# Side-chain swaps in a minibinder against YgiN

The target was the bacterial quinol monooxygenase YgiN.

Target sequence: MPIVRIAELEIDPDQLERYKTLLAEEIEASVTKEPGVLALYAVSLAGSPAQIRIVEIYTDQQAYEAHLRTPHFLAYKTQTAAMVRSLRLVETDPILLRAKGG

Starting binder sequence: GKYDKADEVAKENYDKLKKEAEKEGLKIFLFVNDKGELPIMVHDKKTGRESFFAFKVSPNLTEEELYYYFKEAIRRFKEKQ

Predicted structure:
Amino acid sequence: MPIVRIAELEIDPDQLERYKTLLAEEIEASVTKEPGVLALYAVSLAGSPAQIRIVEIYTDQQAYEAHLRTPHFLAYKTQTAAMVRSLRLVETDPILLRAKGG
Amino acid sequence: GKYDKADEVAKENYDKLKKEAEKEGLKIFLFVNDKGELPIMVHDKKTGRESFFAFKVSPNLTEEELYYYFKEAIRRFKEKQ
């Protein structure tokens, strides 16, 4: 069963552009290098740019745990630790996962 | 690699530490990477709050040292509430 999580983050506004650069690098590395990372979609809330939402989709629990072990994920977490004011990780029960293009 | 034995200590004790964290309503994930870092992720299942801690360890990490870092991560997690 796929693992679907929604990360809800509040980022220090003074560091937002640097955070977005580091997040984009982590997402590209994850999707490119990890077959078990099916999607990482990151957005900011319209009108509230420091409020970030990430939809994370992994093939299974083992794929998620492998992701946590990667150097690119650890680099992202350590480099952004002081920029993140809060993080809430929402577990979900998927209804349907579909995307065009694949 | 240099830290394979330390990561093995983490793997061998993971289920015990996970069960201990569950008694406090917490989920954890931890391991030792090839740079001698011990990341510990702590997640409160009720609130969704999650924090990430990383500790520097030796290649000869013992079970006692691992338990110390586990407890420290949980202590820091509770402080940030």

All structures and effects on binding described here were computed from predictions of the interface, and none was measured.

## F29N and F52I

The F29N/F52I mutant was predicted to perform far worse than its parent, the starting sequence. On the binder's first strand, F29 had rested against target E65, L68 and R69, whereas N29 reached only L68. On the third strand, F52 had covered target L74, K77 and T78, whereas I52 kept only K77. Binder G48 also shifted its backbone pairing from target L89 to L87. Lost aromatic packing probably mattered, although the swaps' shares could not be separated.

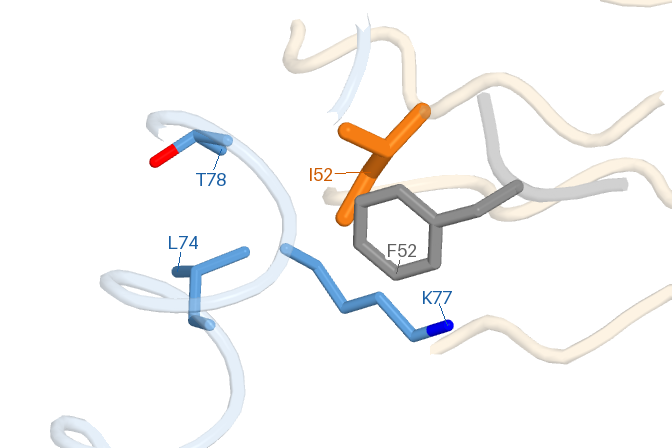
F52I beside target L74, K77 and T78, with the old side chain gray, the new one orange and target residues blue. The close-ups each come from a single predicted structure, whose polar contacts are dashed; only those that persist from model to model count as bonds in the text.

## K27R and E50I

With K27R and E50I in place, the modelled binder underperformed the parent sequence. Like the lysine before it, R27 on the first strand formed a salt bridge with target E91 near the positive target R5. On the third strand, I50 preserved the backbone hydrogen bond to target L87 and added packing against R88. These contacts did not explain the decline.

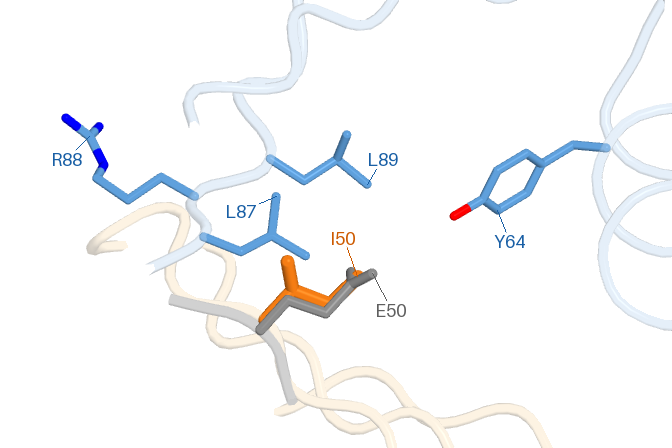
E50I with target Y64, L87, R88 and L89.

## R49N

R49N gave a binder predicted to be on par with the parent sequence. Both arginine and asparagine at this third-strand position only grazed target L87 and R88, suggesting that the charge contributed little. The swap was not kept.

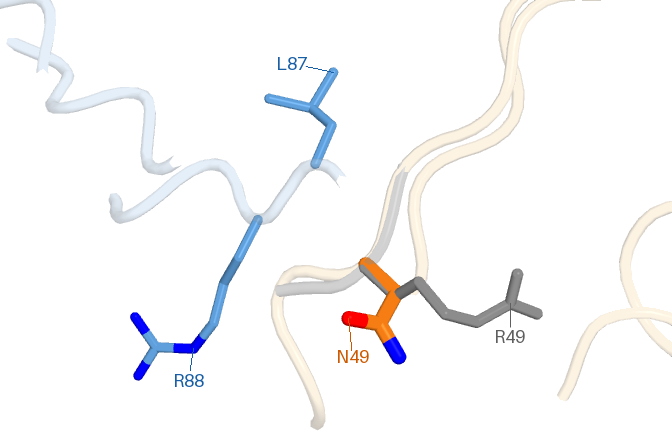
R49N near target L87 and R88.

## M41W

After M41W, the computed affinity was about the same. On the binder's second strand, methionine had lain against target L68 and F73. Tryptophan retained both and extended to K77, so the site appeared to accept extra bulk without rewarding it. M41 stayed.

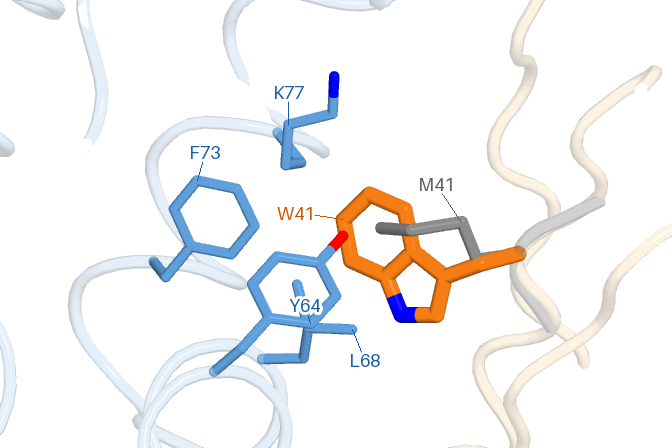
M41W among target Y64, L68, F73 and K77.

## E37H

The E37H mutant performed on par with the parent sequence in the prediction. Histidine on the second strand settled against target L74, which glutamate had merely brushed. The closer contact brought no evident benefit, and the swap was set aside.

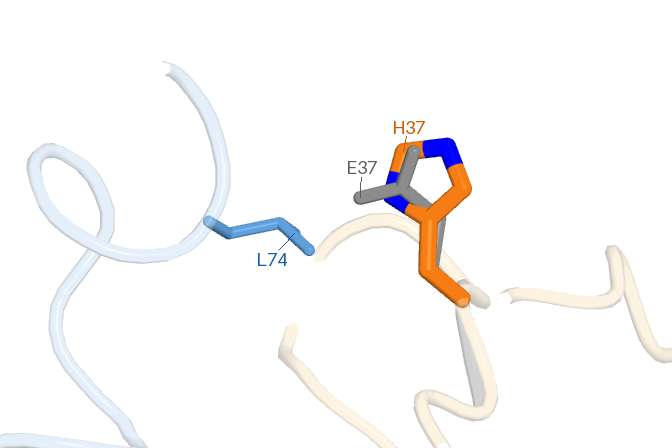
E37H beside target L74.

## N33S

With N33S in place, the binder was predicted to outperform the parent sequence. This loop residue made only glancing contact with target L74 before and after, so direct contacts did not account for the gain. The smaller serine may have suited the loop's shape. The mutant became the parent sequence.

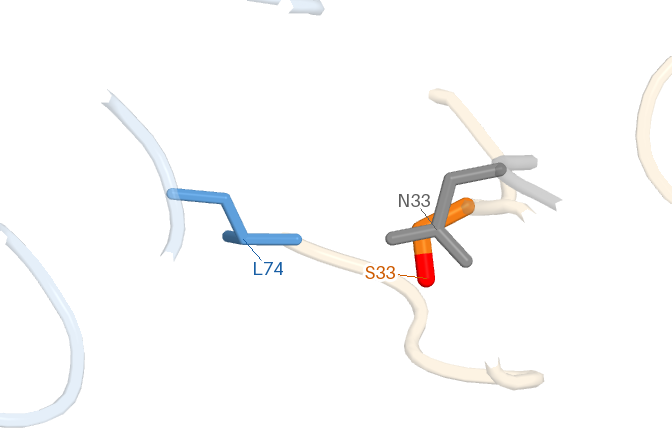
N33S near target L74.

## A54S

A54S yielded a binder expected to match the parent sequence. Neither alanine nor serine at this third-strand position made lasting contact with the target, leaving the added hydroxyl without a partner across the interface. The swap was dropped.

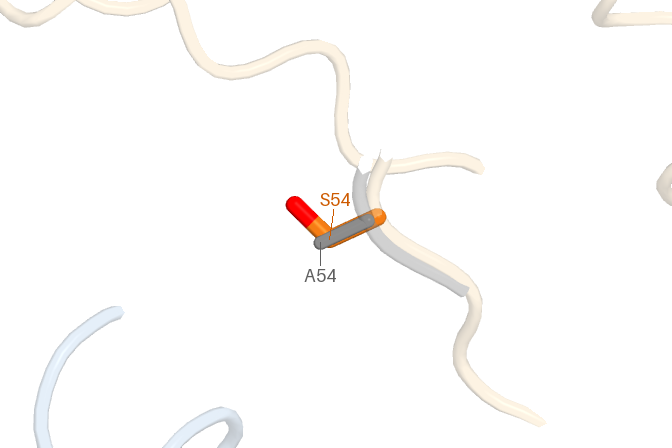
A54S, with no target residue close enough to be drawn.

## F29N and M41S

After F29N and M41S, the predicted affinity was lower. Binder N29 again held target L68 but gave up E65 and R69, while the short S41 lost methionine's contacts with target L68 and F73. Both swaps put smaller, polar groups opposite a largely nonpolar patch, which plausibly left it less well covered.

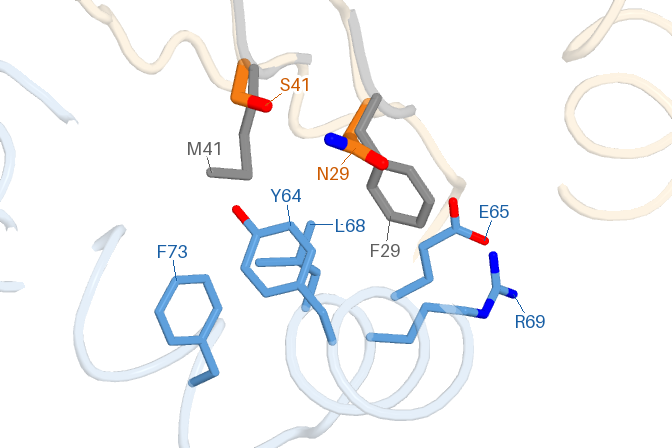
F29N and M41S with target Y64, E65, L68, R69 and F73.

## F52E

Against the target, the F52E mutant was predicted to fare far worse than the parent sequence. Glutamate formed a salt bridge with target K77, but the ring's packing across L74, K77 and T78 disappeared, as did the contact of binder P39 with target L74. This single swap isolated the importance of F52. A lysine offers a hydrocarbon stem as well as a charged tip, and covering this stretch of helix seemed worth much more than pairing its charge.

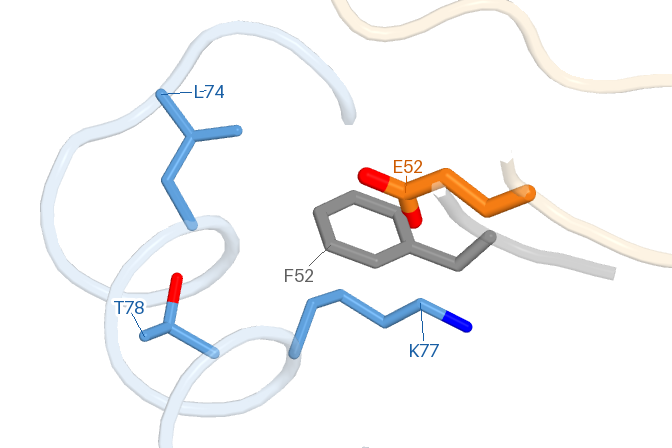
F52E facing target L74, K77 and T78.

## F29N and E50W

Carrying F29N and E50W, the modelled binder fell short of the parent sequence. W50 kept the backbone bond to target L87 and spread onto K77 and L89. However, N29 touched only target L68, and binder M41 and F52 lost target F73 and T78, respectively. Binder K27 also lost its salt bridge to target E91. Every mutant containing F29N had declined, implicating the missing ring, although that swap was never tested alone.

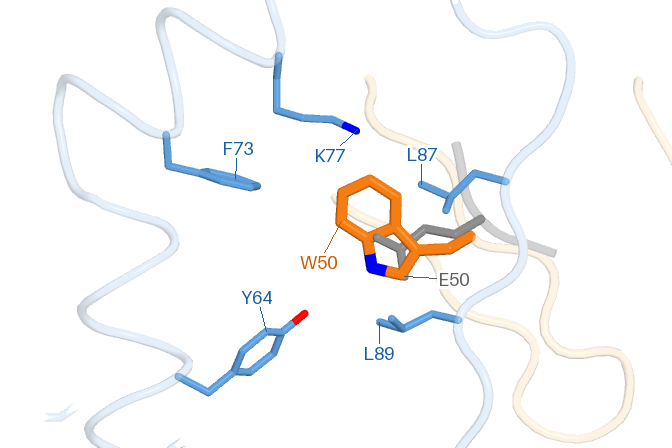
E50W among target Y64, F73, K77, L87 and L89.

## M41I

M41I left predicted binding level with that of the parent sequence. The shorter, branched isoleucine maintained contact with target L68 but no longer reached F73, suggesting that this particular contact was dispensable. Methionine was retained.

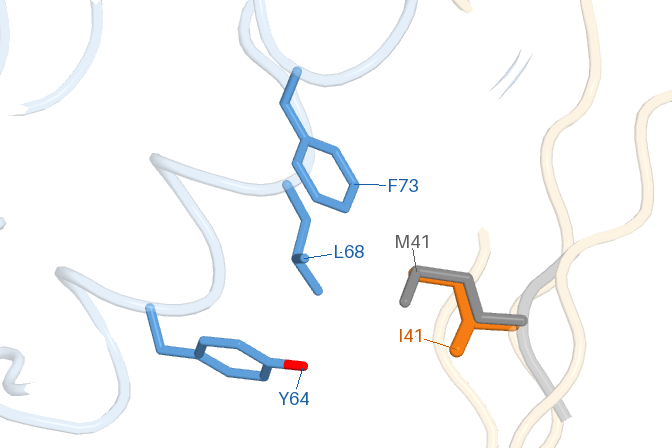
M41I with target Y64, L68 and F73.

## F31V and E50N

After F31V and E50N, the computed affinity was far lower. From a binder loop, F31 had pressed against target L68 and R69, but valine only skimmed R69 and L74. N50 preserved the backbone bond to target L87, while binder M41 and F52 again lost target F73 and T78. Removal of the ring was a plausible cause, though E50N could have contributed.

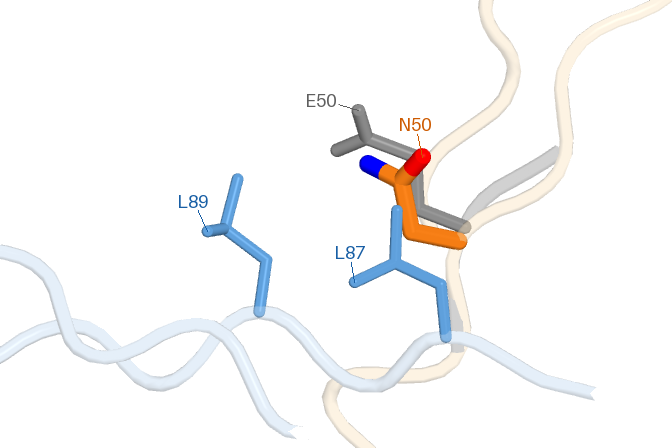
E50N beside target L87 and L89.

## K11Q

The K11Q mutant was predicted to perform much like the parent sequence. On the binder's first helix, K11 had placed a positive charge near target R69, and neutral glutamine scarcely met that residue. Any repulsion relieved was apparently small, and the swap was not adopted.

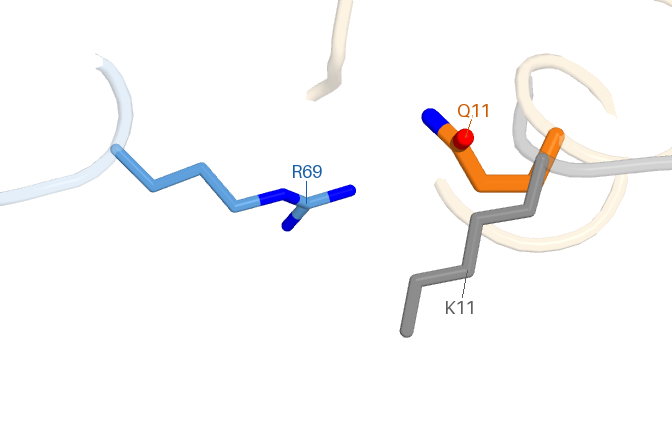
K11Q near target R69.

## H43R

With H43R in place, the binder outperformed the parent sequence in the prediction. Histidine on the second strand had leaned on target L89. Arginine kept that contact, hydrogen-bonded to target Y64 and took over the salt bridge with target E91 from binder K27. Its long stem and charged tip probably suited this mix of nonpolar and polar partners well enough to offset the nearby positive charge of target R5. H43R joined N33S in the parent sequence.

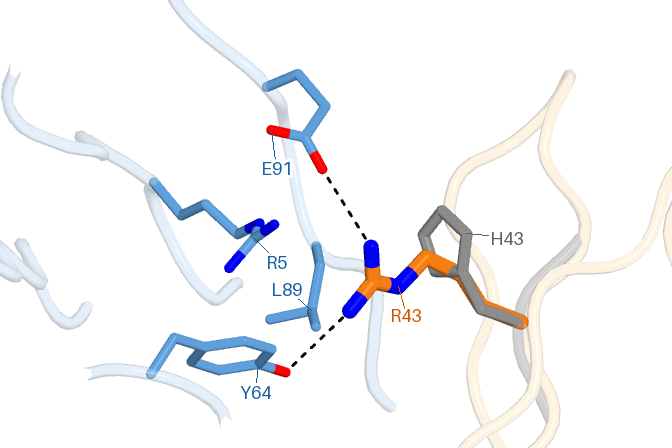
H43R among target R5, Y64, L89 and E91.

## E37L and M41I

E37L with M41I produced a binder expected to equal the parent sequence. Binder E37 had lightly touched target L74 and T78, and leucine brushed only T78. I41 once more held target L68 without F73, consistent with its neutral effect alone. The pair was not carried forward.

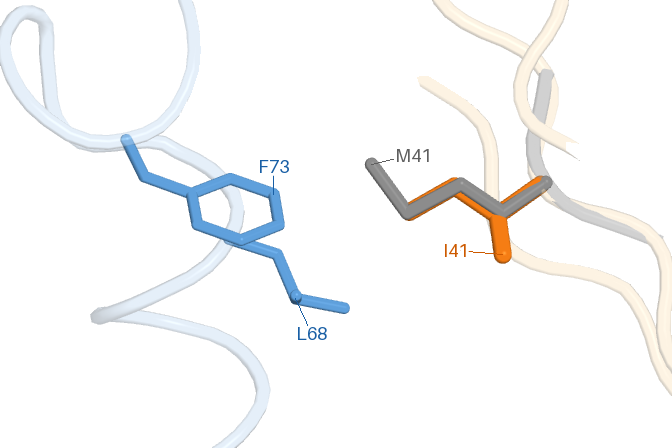
M41I beside target L68 and F73.

## R43I and E50D

After R43I and E50D, the predicted affinity dropped sharply. I43 still lay against target L89 but could form neither the hydrogen bond to Y64 nor the salt bridge to E91, which returned to binder K27. D50 kept the backbone bond to target L87, and binder M41 lost target F73. The result fitted a need for arginine's polar tip, though the shorter acid at position 50 may have shared the blame.

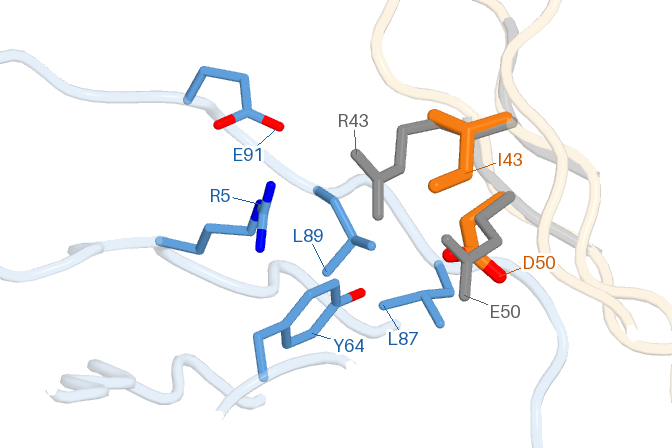
R43I and E50D with target R5, Y64, L87, L89 and E91.

## E37L and R49N

E37L with R49N gave a predicted improvement over the parent sequence, and both were kept. Each removed a charge at the rim of the interface, where L37 grazed target T78 and N49 grazed target L87 and R88. These faint contacts offered no explanation. R49N had been neutral in the starting sequence, as had E37L alongside M41I, so neither could take sole credit.

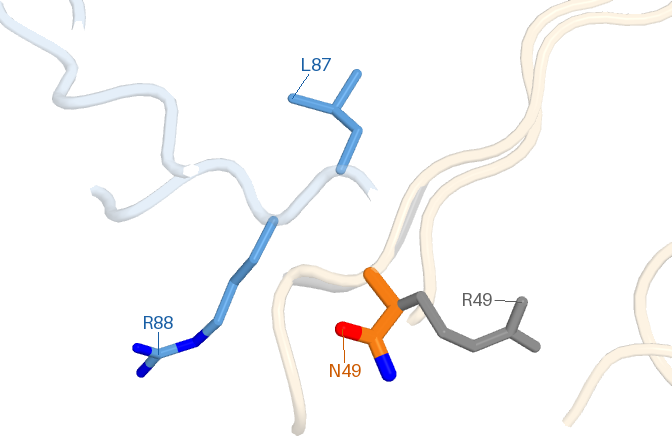
R49N alongside target L87 and R88.

## The design with N33S, E37L, H43R and R49N

The best design overall combined these four swaps. It was predicted to bind far better than the starting sequence, and its interface was modelled with confidence.

Final binder sequence: GKYDKADEVAKENYDKLKKEAEKEGLKIFLFVSDKGLLPIMVRDKKTGNESFFAFKVSPNLTEEELYYYFKEAIRRFKEKQ

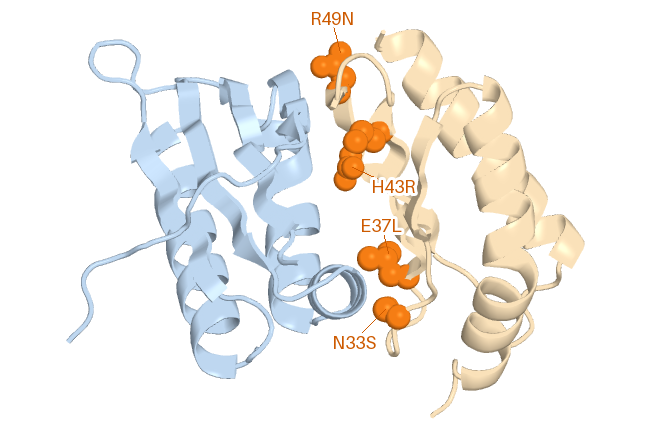
The final complex, with the target pale blue, the binder pale orange and the side chains changed by N33S, E37L, H43R and R49N as orange spheres.

## What YgiN asked of a binder

The predictions favored aromatic cover for the target's helices, with binder F29 and F31 over target L68 and R69, and binder F52 over target L74, K77 and T78. Binder P39 added packing against target L74, and binder D7 paired with target R69. Binder position 41 accepted methionine, isoleucine or tryptophan against target L68.

Along the target's strand, the favored designs paired the backbones of binder G48 and E50 with target L89 and L87. Arginine was preferred at binder position 43, where it linked target Y64, L89 and E91. At the binder's rim, S33 and the L37/N49 pair were favored for reasons the contacts left open.

The predictions argued against trading the phenylalanines for smaller or polar residues, even to gain a salt bridge. They also advised caution at binder E50: every mutant that replaced it fared worse, although each carried a second swap.